# An antibody Fv against a glutathione-dependent formaldehyde-activating enzyme

The starting design was an antibody Fv set against a loop-rich face of a glutathione-dependent formaldehyde-activating enzyme from Alphaproteobacteria. All structures and outcomes here were computed, and none was confirmed by experiment.

Target sequence: MATTGKCHCGAISWSADGPPEHHAVCHCSDCRRWSGAPMVGWIAWRADRVTINGATARYHSSQHGTREFCGACGTGLFYRNPEVLPGIIDIQSGTLDDPESQPPGAQIMVKERLGWAPGIADLPAFQTYPGVD

Starting design: VH: QVQLQQPGAELVKPGASVKLSCKASGYTFTDHLLNWVKQRPGQGLEWIGNVYPSDGDTNYNEKFKNKATLTVDTSSSTAYMQLSSLTSDDSAFYYCVRDRGYAFDYWGQGTLVTVSA VL: EIVMTQAAPSVPVTPGESVSISCRSSKSLLVQGRFSALNWFLQRPGQSPQLLIYRASNRASGVPDRFSGSGSETAFTLRTSRVEAEDVGVYYCMQTVEIHPTFGSGTKLELK

The two are predicted to dock like this:
Amino acid sequence: MATTGKCHCGAISWSADGPPEHHAVCHCSDCRRWSGAPMVGWIAWRADRVTINGATARYHSSQHGTREFCGACGTGLFYRNPEVLPGIIDIQSGTLDDPESQPPGAQIMVKERLGWAPGIADLPAFQTYPGVD
Amino acid sequence: QVQLQQPGAELVKPGASVKLSCKASGYTFTDHLLNWVKQRPGQGLEWIGNVYPSDGDTNYNEKFKNKATLTVDTSSSTAYMQLSSLTSDDSAFYYCVRDRGYAFDYWGQGTLVTVSA
Amino acid sequence: EIVMTQAAPSVPVTPGESVSISCRSSKSLLVQGRFSALNWFLQRPGQSPQLLIYRASNRASGVPDRFSGSGSETAFTLRTSRVEAEDVGVYYCMQTVEIHPTFGSGTKLELK
Repeated sequence: MATTGKCHCGAISWSADGPPEHHAVCHCSDCRRWSGAPMVGWIAWRADRVTINGATARYHSSQHGTREFCGACGTGLFYRNPEVLPGIIDIQSGTLDDPESQPPGAQIMVKERLGWAPGIADLPAFQTYPGVD
Repeated sequence: QVQLQQPGAELVKPGASVKLSCKASGYTFTDHLLNWVKQRPGQGLEWIGNVYPSDGDTNYNEKFKNKATLTVDTSSSTAYMQLSSLTSDDSAFYYCVRDRGYAFDYWGQGTLVTVSA
Repeated sequence: EIVMTQAAPSVPVTPGESVSISCRSSKSLLVQGRFSALNWFLQRPGQSPQLLIYRASNRASGVPDRFSGSGSETAFTLRTSRVEAEDVGVYYCMQTVEIHPTFGSGTKLELK
């Protein structure tokens, strides 16, 4: 059964056959800055198991690391680094069509984790917005 | 044997352009990126930019983005750097160098560009 | 951009002596927690640079085992245990962790 996902506007879609190699939440500053988010979920497959529809825009964040995103809506999608992750494509797990089906199994780069990130569960929580729910 | 072959010297006039070549052999040209590095005689090393031969994408040091243009011809396994509007400040050795696995592992012999009236 | 600092512009040596050359970076060179993206080069007079060490501690092919590299995320050392005449030249460190690689200013190894 294939796992699927897409960017916000739908111009880029992807599908992956079989189980993922791993799913982790990354706290590194590169991931945070590129995505504009306090942490980023990465779910990975062997690249030959993944089909991508649509043309992504690319950003070379390092000599060997490439980040791919939708040029129309800006959704971050893929990371490749053939020198560190040979034959692997990392996919931002926020782009999953069914994100509850594939929970992460680990956190990585916690040495760079924002100091407040572990305490998010202790913040006041609203079903929608303050003063509405 | 991995080799990056560059011509030894180019003598050019101020205001002209020059196109430097870097012919790769001994490996699959599209598998690894190429970088260009400037070195004035007796001086240190300065990165100009790179090119990804698989798709032709490039990245430039901001200092050189209006000076250098990097291209590849995959059919001949050759990378090129065009330097425009040459001045005496452009007189230097120019190296092409392969980056494989976070290593600048093979350097061309360098082309000495001399800009003189 | 990441600044690479080689504090010593030259190091005089006698043949057979052990020497160390230092390099510091303004930012961590760690690549995804796996290795530091630090190269060491030797440029002999009249020659292009030659890779000695990559990923901080790995010797390049054909480099004598008297050369070794060590270091952590921001502080690195190149060591040669027995200097030979062919080791004379300028030693450069370089980072490749970011899209814009940067070089140290070089340390010249001089006999006597």

Numbering runs sequentially along each chain. Binder residues are marked HC (heavy chain) or LC (light chain), and unmarked residues belong to the target.

CDR-H2 met the strand carrying Arg58 and His60, while CDR-L3 lay along the adjoining loop, where Gln63 hydrogen-bonded to both chains. CDR-H3 reached His64, Asn81 and Glu83, and CDR-L1 covered Tyr79 and Val84. In the framework, LC Glu73 formed a salt bridge with the helical Lys111.

## The aromatic contacts and CDR-L3

The first step combined HC Y102V in CDR-H3 with LC F35D in CDR-L1 and ranked far worse than the start. HC Tyr102 had packed against His64 and Glu83 and hydrogen-bonded to Asn81 and, through its backbone, His64. LC Phe35 had rested on Val84. The variant could not be placed reliably, perhaps because valine lacks tyrosine's reach or because aspartate suits a nonpolar neighbour poorly.

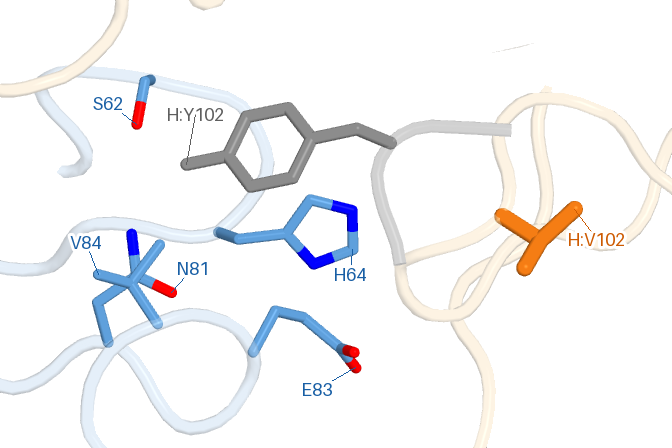
HC Y102V laid onto the earlier design's pose near His64, Asn81 and Glu83, with the old side chain gray, the new one orange and target residues blue. These views use one predicted model apiece and draw its polar contacts as dashes; the text follows the consensus of the predictions, so the two can differ.

LC I99R, in CDR-L3, ranked better and became the current lead. Isoleucine had touched His60 and Ser62, with a backbone hydrogen bond to Gln63. Arginine instead lay against Tyr59 and Ser61 and hydrogen-bonded to Tyr59, while HC Tyr52 gained a bond to the Ser62 backbone. A long side chain with a polar tip seemed to suit this edge of the strand.

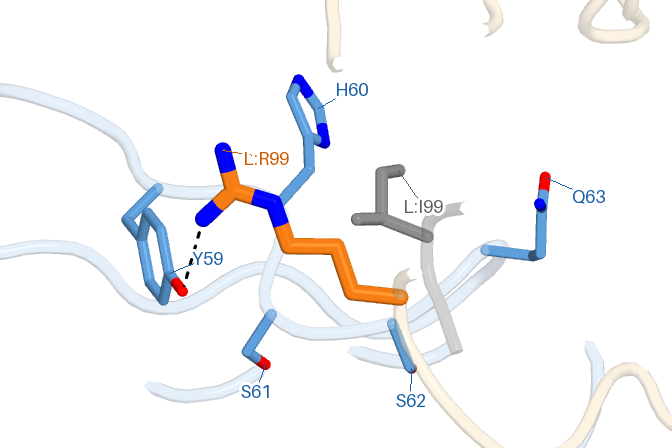
LC I99R beside target residues Tyr59 to Gln63.

Pairing HC Y52N in CDR-H2 with LC R99K greatly underperformed the current lead in silico. HC Tyr52 had packed on His60 and Gln63 and bonded to the backbone of Ser62 and Gln63. Asparagine is much shorter, and lysine keeps arginine's charge without its flat, hydrogen-bonding guanidinium group. No dependable pose emerged, and either change could have contributed.

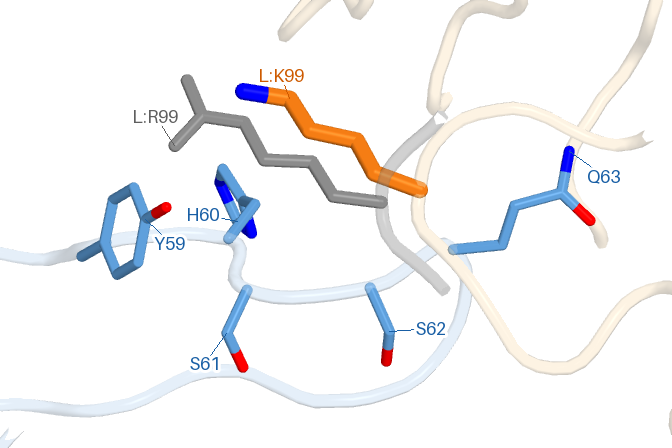
LC R99K with Tyr59, His60 and Ser61 of the target.

The next step, HC N50R in CDR-H2 with HC Y102F, was expected to hurt severely. HC Asn50 had hydrogen-bonded to Gln63, where a bulky arginine may not fit, and phenylalanine lacks the hydroxyl available for bonding to Asn81. With the binding mode now uncertain, the two effects could not be separated.

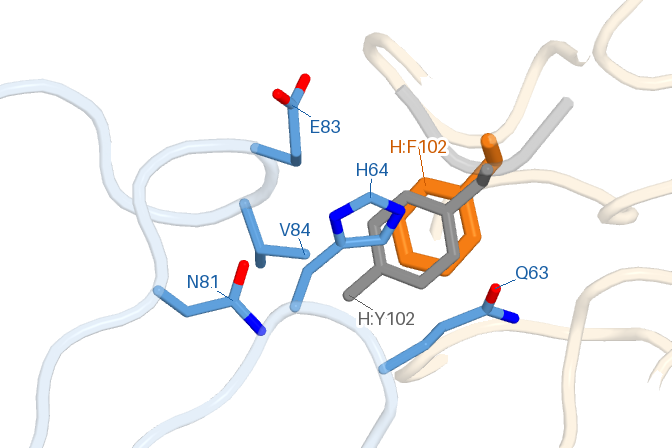
HC Y102F near His64, Asn81 and Glu83.

Within CDR-H3, HC G101S plus HC Y102N ranked far worse, and the current lead stood. The glycine had only brushed His64 and Glu83, but may have allowed a backbone shape that serine disfavours. Asparagine gave up the ring that had spanned His64, Glu83 and Val84. The model found no convincing placement.

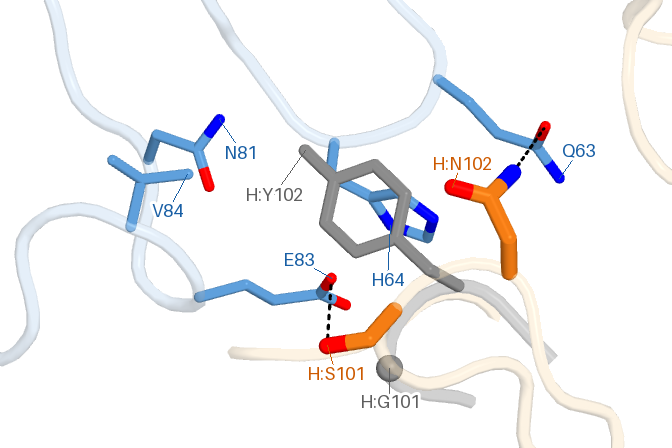
HC G101S and HC Y102N facing His64, Asn81, Glu83 and Val84.

## CDR-H2 and the contacts around His60

HC Y52L alone was predicted to bind far more weakly, and its pose was unresolved. Leucine offers neither a flat ring to lay against His60 nor a hydroxyl for the target backbone, so hydrophobic bulk was apparently not enough.

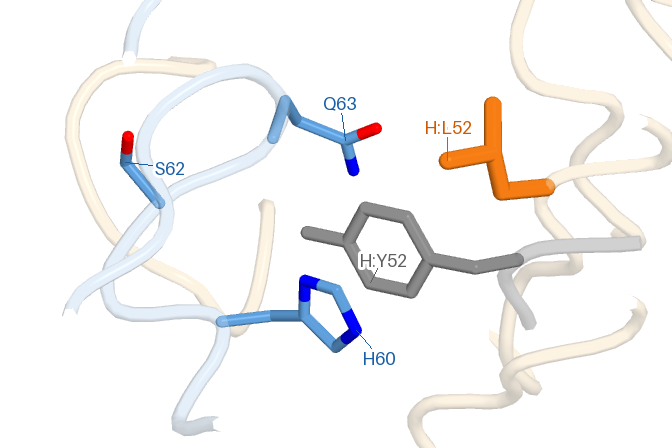
HC Y52L next to His60, Ser62 and Gln63.

HC N59I, also in CDR-H2, outperformed the current lead in silico and replaced it. Both side chains only grazed His60. Elsewhere, LC Arg99 gained a backbone hydrogen bond to Gln63 and lost its bond to Tyr59, while HC Asn35 lost its bond to Gln63. These shifts did not clearly explain the gain.

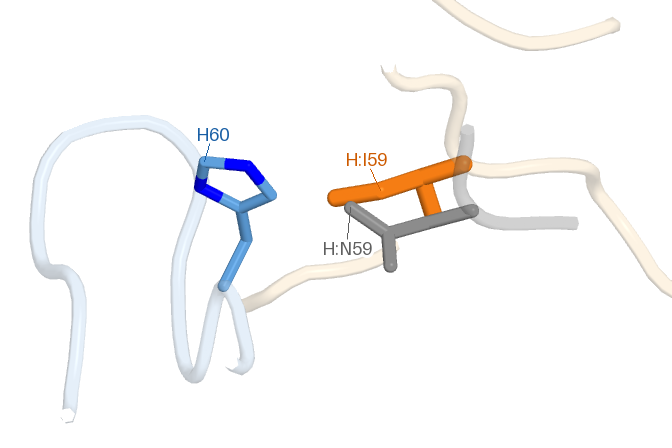
HC N59I beside His60.

Tested by itself, HC Y52N ranked worse. Asparagine made no lasting contact with the target, giving up tyrosine's packing and its bonds to the target backbone, probably for lack of reach. Packing on His64 also passed from HC Asp99 to HC Leu33.

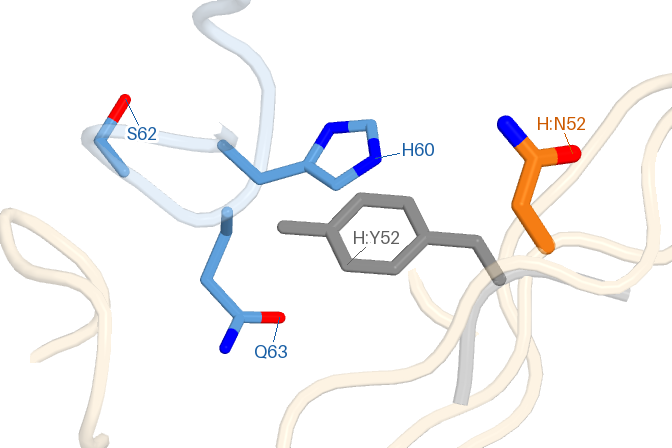
HC Y52N with His60, Ser62 and Gln63.

## The light-chain loops and the rim

LC R34L in CDR-L1, together with LC R99L, was expected to hurt badly. The two arginines had packed on the target and hydrogen-bonded to its backbone, at Val84 and His60 respectively. Leucine side chains cannot make such bonds, which may explain why no reliable complex was predicted, although neither change was isolated.

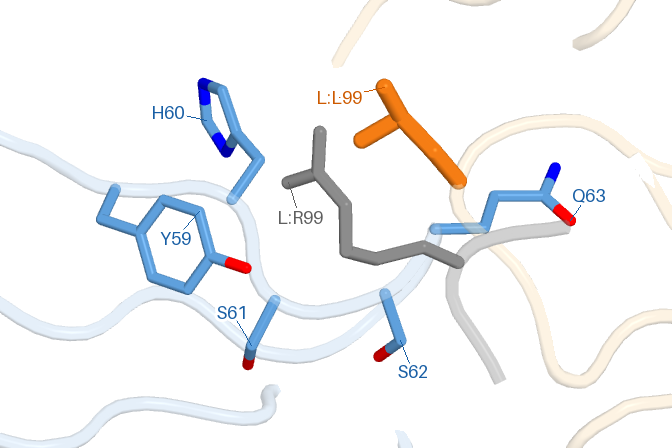
LC R99L alongside Tyr59, His60 and Ser61.

With LC S28E in CDR-L1 and LC E98Q in CDR-L3, the design ranked about the same and was not carried forward. Where serine had made no stable contact, the new glutamate formed a salt bridge with Lys111, but LC Glu73 lost its own, so one ion pair seemingly replaced another. LC Gln98, like the glutamate before it, only skimmed Ser62 and Gln63.

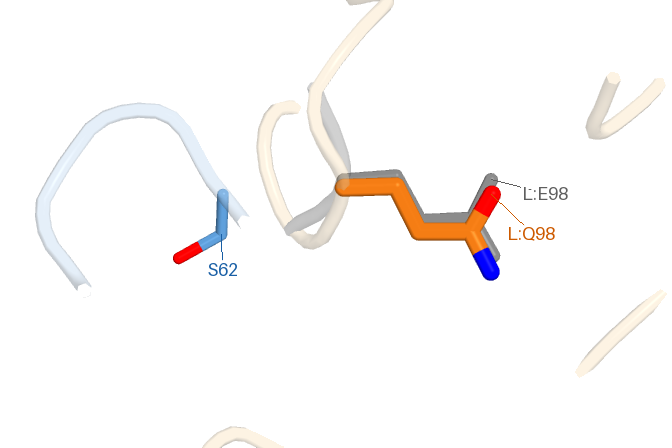
LC E98Q near Ser62.

HC D55E in CDR-H2 and LC P101V in CDR-L3 were together predicted to bind more tightly, giving a new current lead. HC Glu55 still packed on Arg58 but lacked aspartate's salt bridge, and valine lay against Gln63 as proline had. LC Glu98 gained a backbone-to-backbone hydrogen bond with Gln63, and HC Leu33 gained contact with His64. Removing proline may have let CDR-L3 settle, though the credit belonged to the pair.

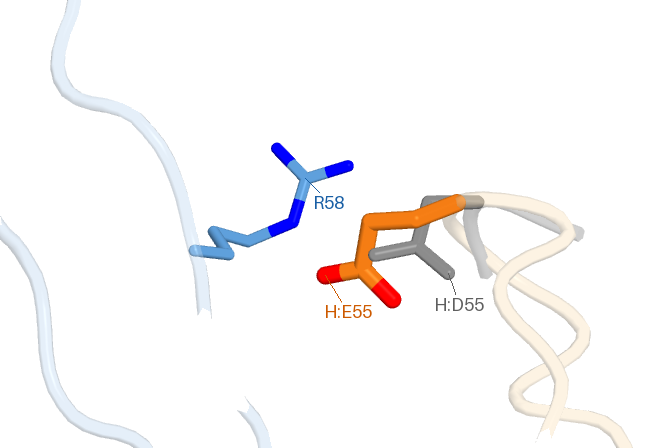
HC D55E beside Arg58.

The following step introduced LC T96N and LC E98F, both in CDR-L3. It ranked better, and both changes were kept. LC position 96 stayed in marginal contact with Gln63, and phenylalanine retained the backbone bond to it. HC Tyr52 stopped packing on Gln63, and HC Tyr102 lost its backbone bond to His64. The contacts offered no evident reason for the improvement.

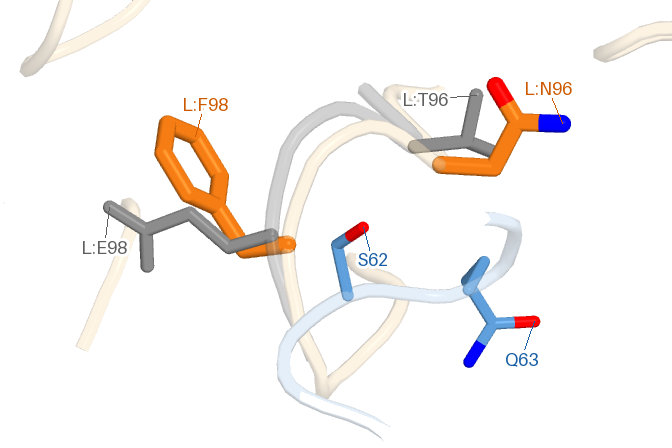
LC T96N and LC E98F near Ser62 and Gln63.

LC V97S, in the same loop, left the ranking essentially unchanged and was set aside. Valine had lightly touched Ser62 and Gln63, and serine brushed only Ser62. LC Arg99 lost its packing on Ser61 at no apparent net cost.

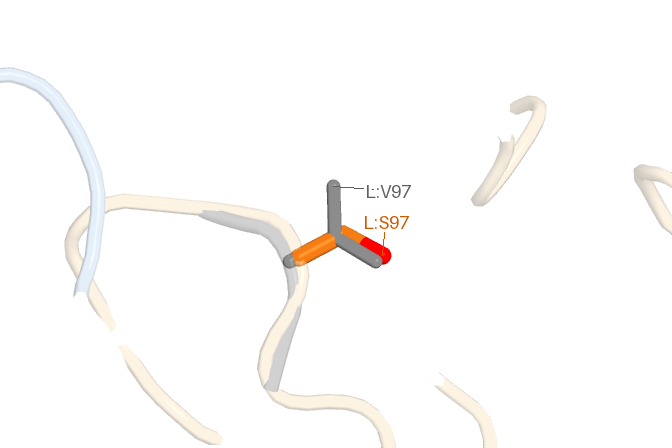
LC V97S, with no target residue close enough to be drawn.

## The His60–Gln63 segment and Val84

Combining HC Y52D with LC F35Y underperformed by a wide margin in silico. Aspartate held no consistent contact where tyrosine had engaged His60 and the Gln63 backbone. LC Tyr35 only grazed Glu83 and Val84, losing phenylalanine's packing, perhaps because of the added hydroxyl. LC Arg99 also slipped off Ser61, and a restored salt bridge between HC Glu55 and Arg58 did not compensate.

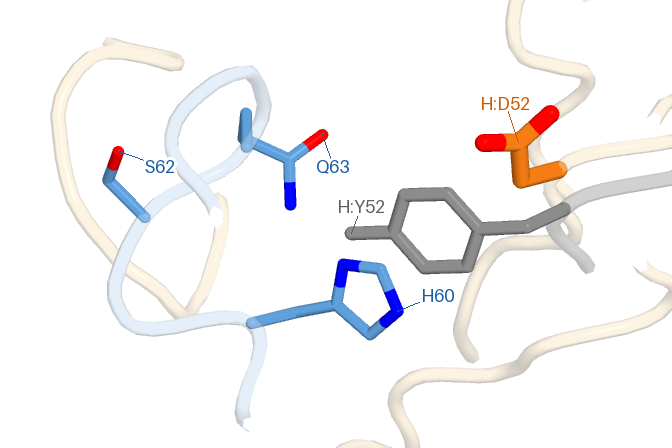
HC Y52D facing His60, Ser62 and Gln63.

LC F98G with LC R99I ranked worse than the current lead. Both positions kept their backbone bonds to Gln63, but isoleucine, while still touching Ser61, lost arginine's packing on Tyr59 and its bond to the His60 backbone. HC Leu33 also left His64. The result fitted the earlier preference for arginine, though glycine's flexibility may have contributed.

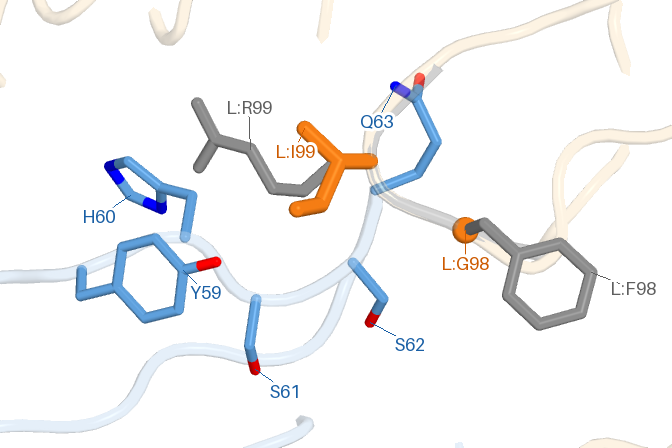
LC F98G and LC R99I along target residues Tyr59 to Gln63.

The reversion HC I59N was predicted to bind more weakly. Isoleucine had by now come to pack on His60, whereas asparagine scarcely reached it. HC Asn50 lost its bond to Gln63 and HC Leu33 its contact with His64, although HC Tyr102 regained its backbone bond to His64. Both comparisons at this position thus favoured isoleucine, plausibly as a nonpolar surface for the histidine ring.

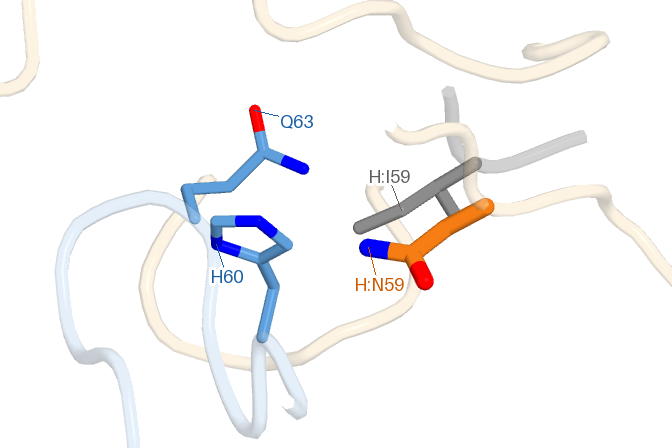
HC I59N near His60 and Gln63.

## What the target asks of a binder

The best design carried HC D55E and N59I with LC T96N, E98F, I99R and P101V. It ranked far better than the start, with a confidently predicted interface.

Final design: VH: QVQLQQPGAELVKPGASVKLSCKASGYTFTDHLLNWVKQRPGQGLEWIGNVYPSEGDTIYNEKFKNKATLTVDTSSSTAYMQLSSLTSDDSAFYYCVRDRGYAFDYWGQGTLVTVSA VL: EIVMTQAAPSVPVTPGESVSISCRSSKSLLVQGRFSALNWFLQRPGQSPQLLIYRASNRASGVPDRFSGSGSETAFTLRTSRVEAEDVGVYYCMQNVFRHVTFGSGTKLELK

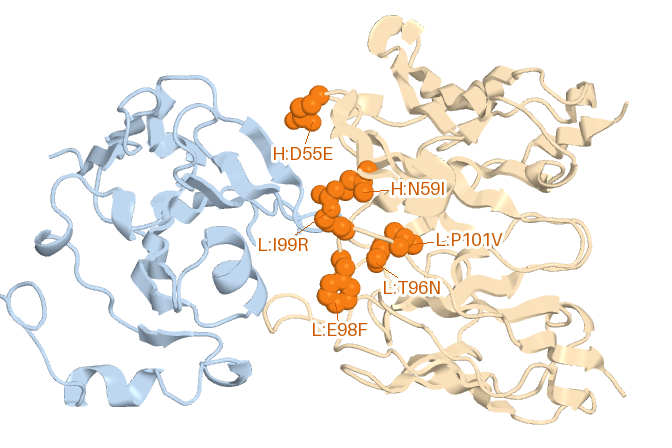
The final complex, with the target pale blue, the binder pale orange and side chains that differ from the start as orange spheres.

The predictions favoured a binder that held the Arg58–His64 segment from both chains. The clearest preferences were tyrosine at HC 52, for its ring and its bond to the target backbone, isoleucine at HC 59 against His60, and arginine at LC 99 along Tyr59 to Ser61. Gln63 was held by HC Asn50 and the CDR-L3 backbone, with LC Val101 packed alongside. HC Asp57 paired with Arg58 and HC Asp99 bonded to His64, though neither was varied.

On the neighbouring loop, the predictions favoured retaining HC Tyr102 across His64, Asn81 and Glu83, and LC Arg34 and LC Phe35 on Val84, although these were only changed in combinations. They argued against short polar or aliphatic replacements for the two heavy-chain tyrosines, and against exchanging both light-chain arginines for leucine. Offering Lys111 another acidic partner, or placing serine at LC 97, brought no predicted benefit.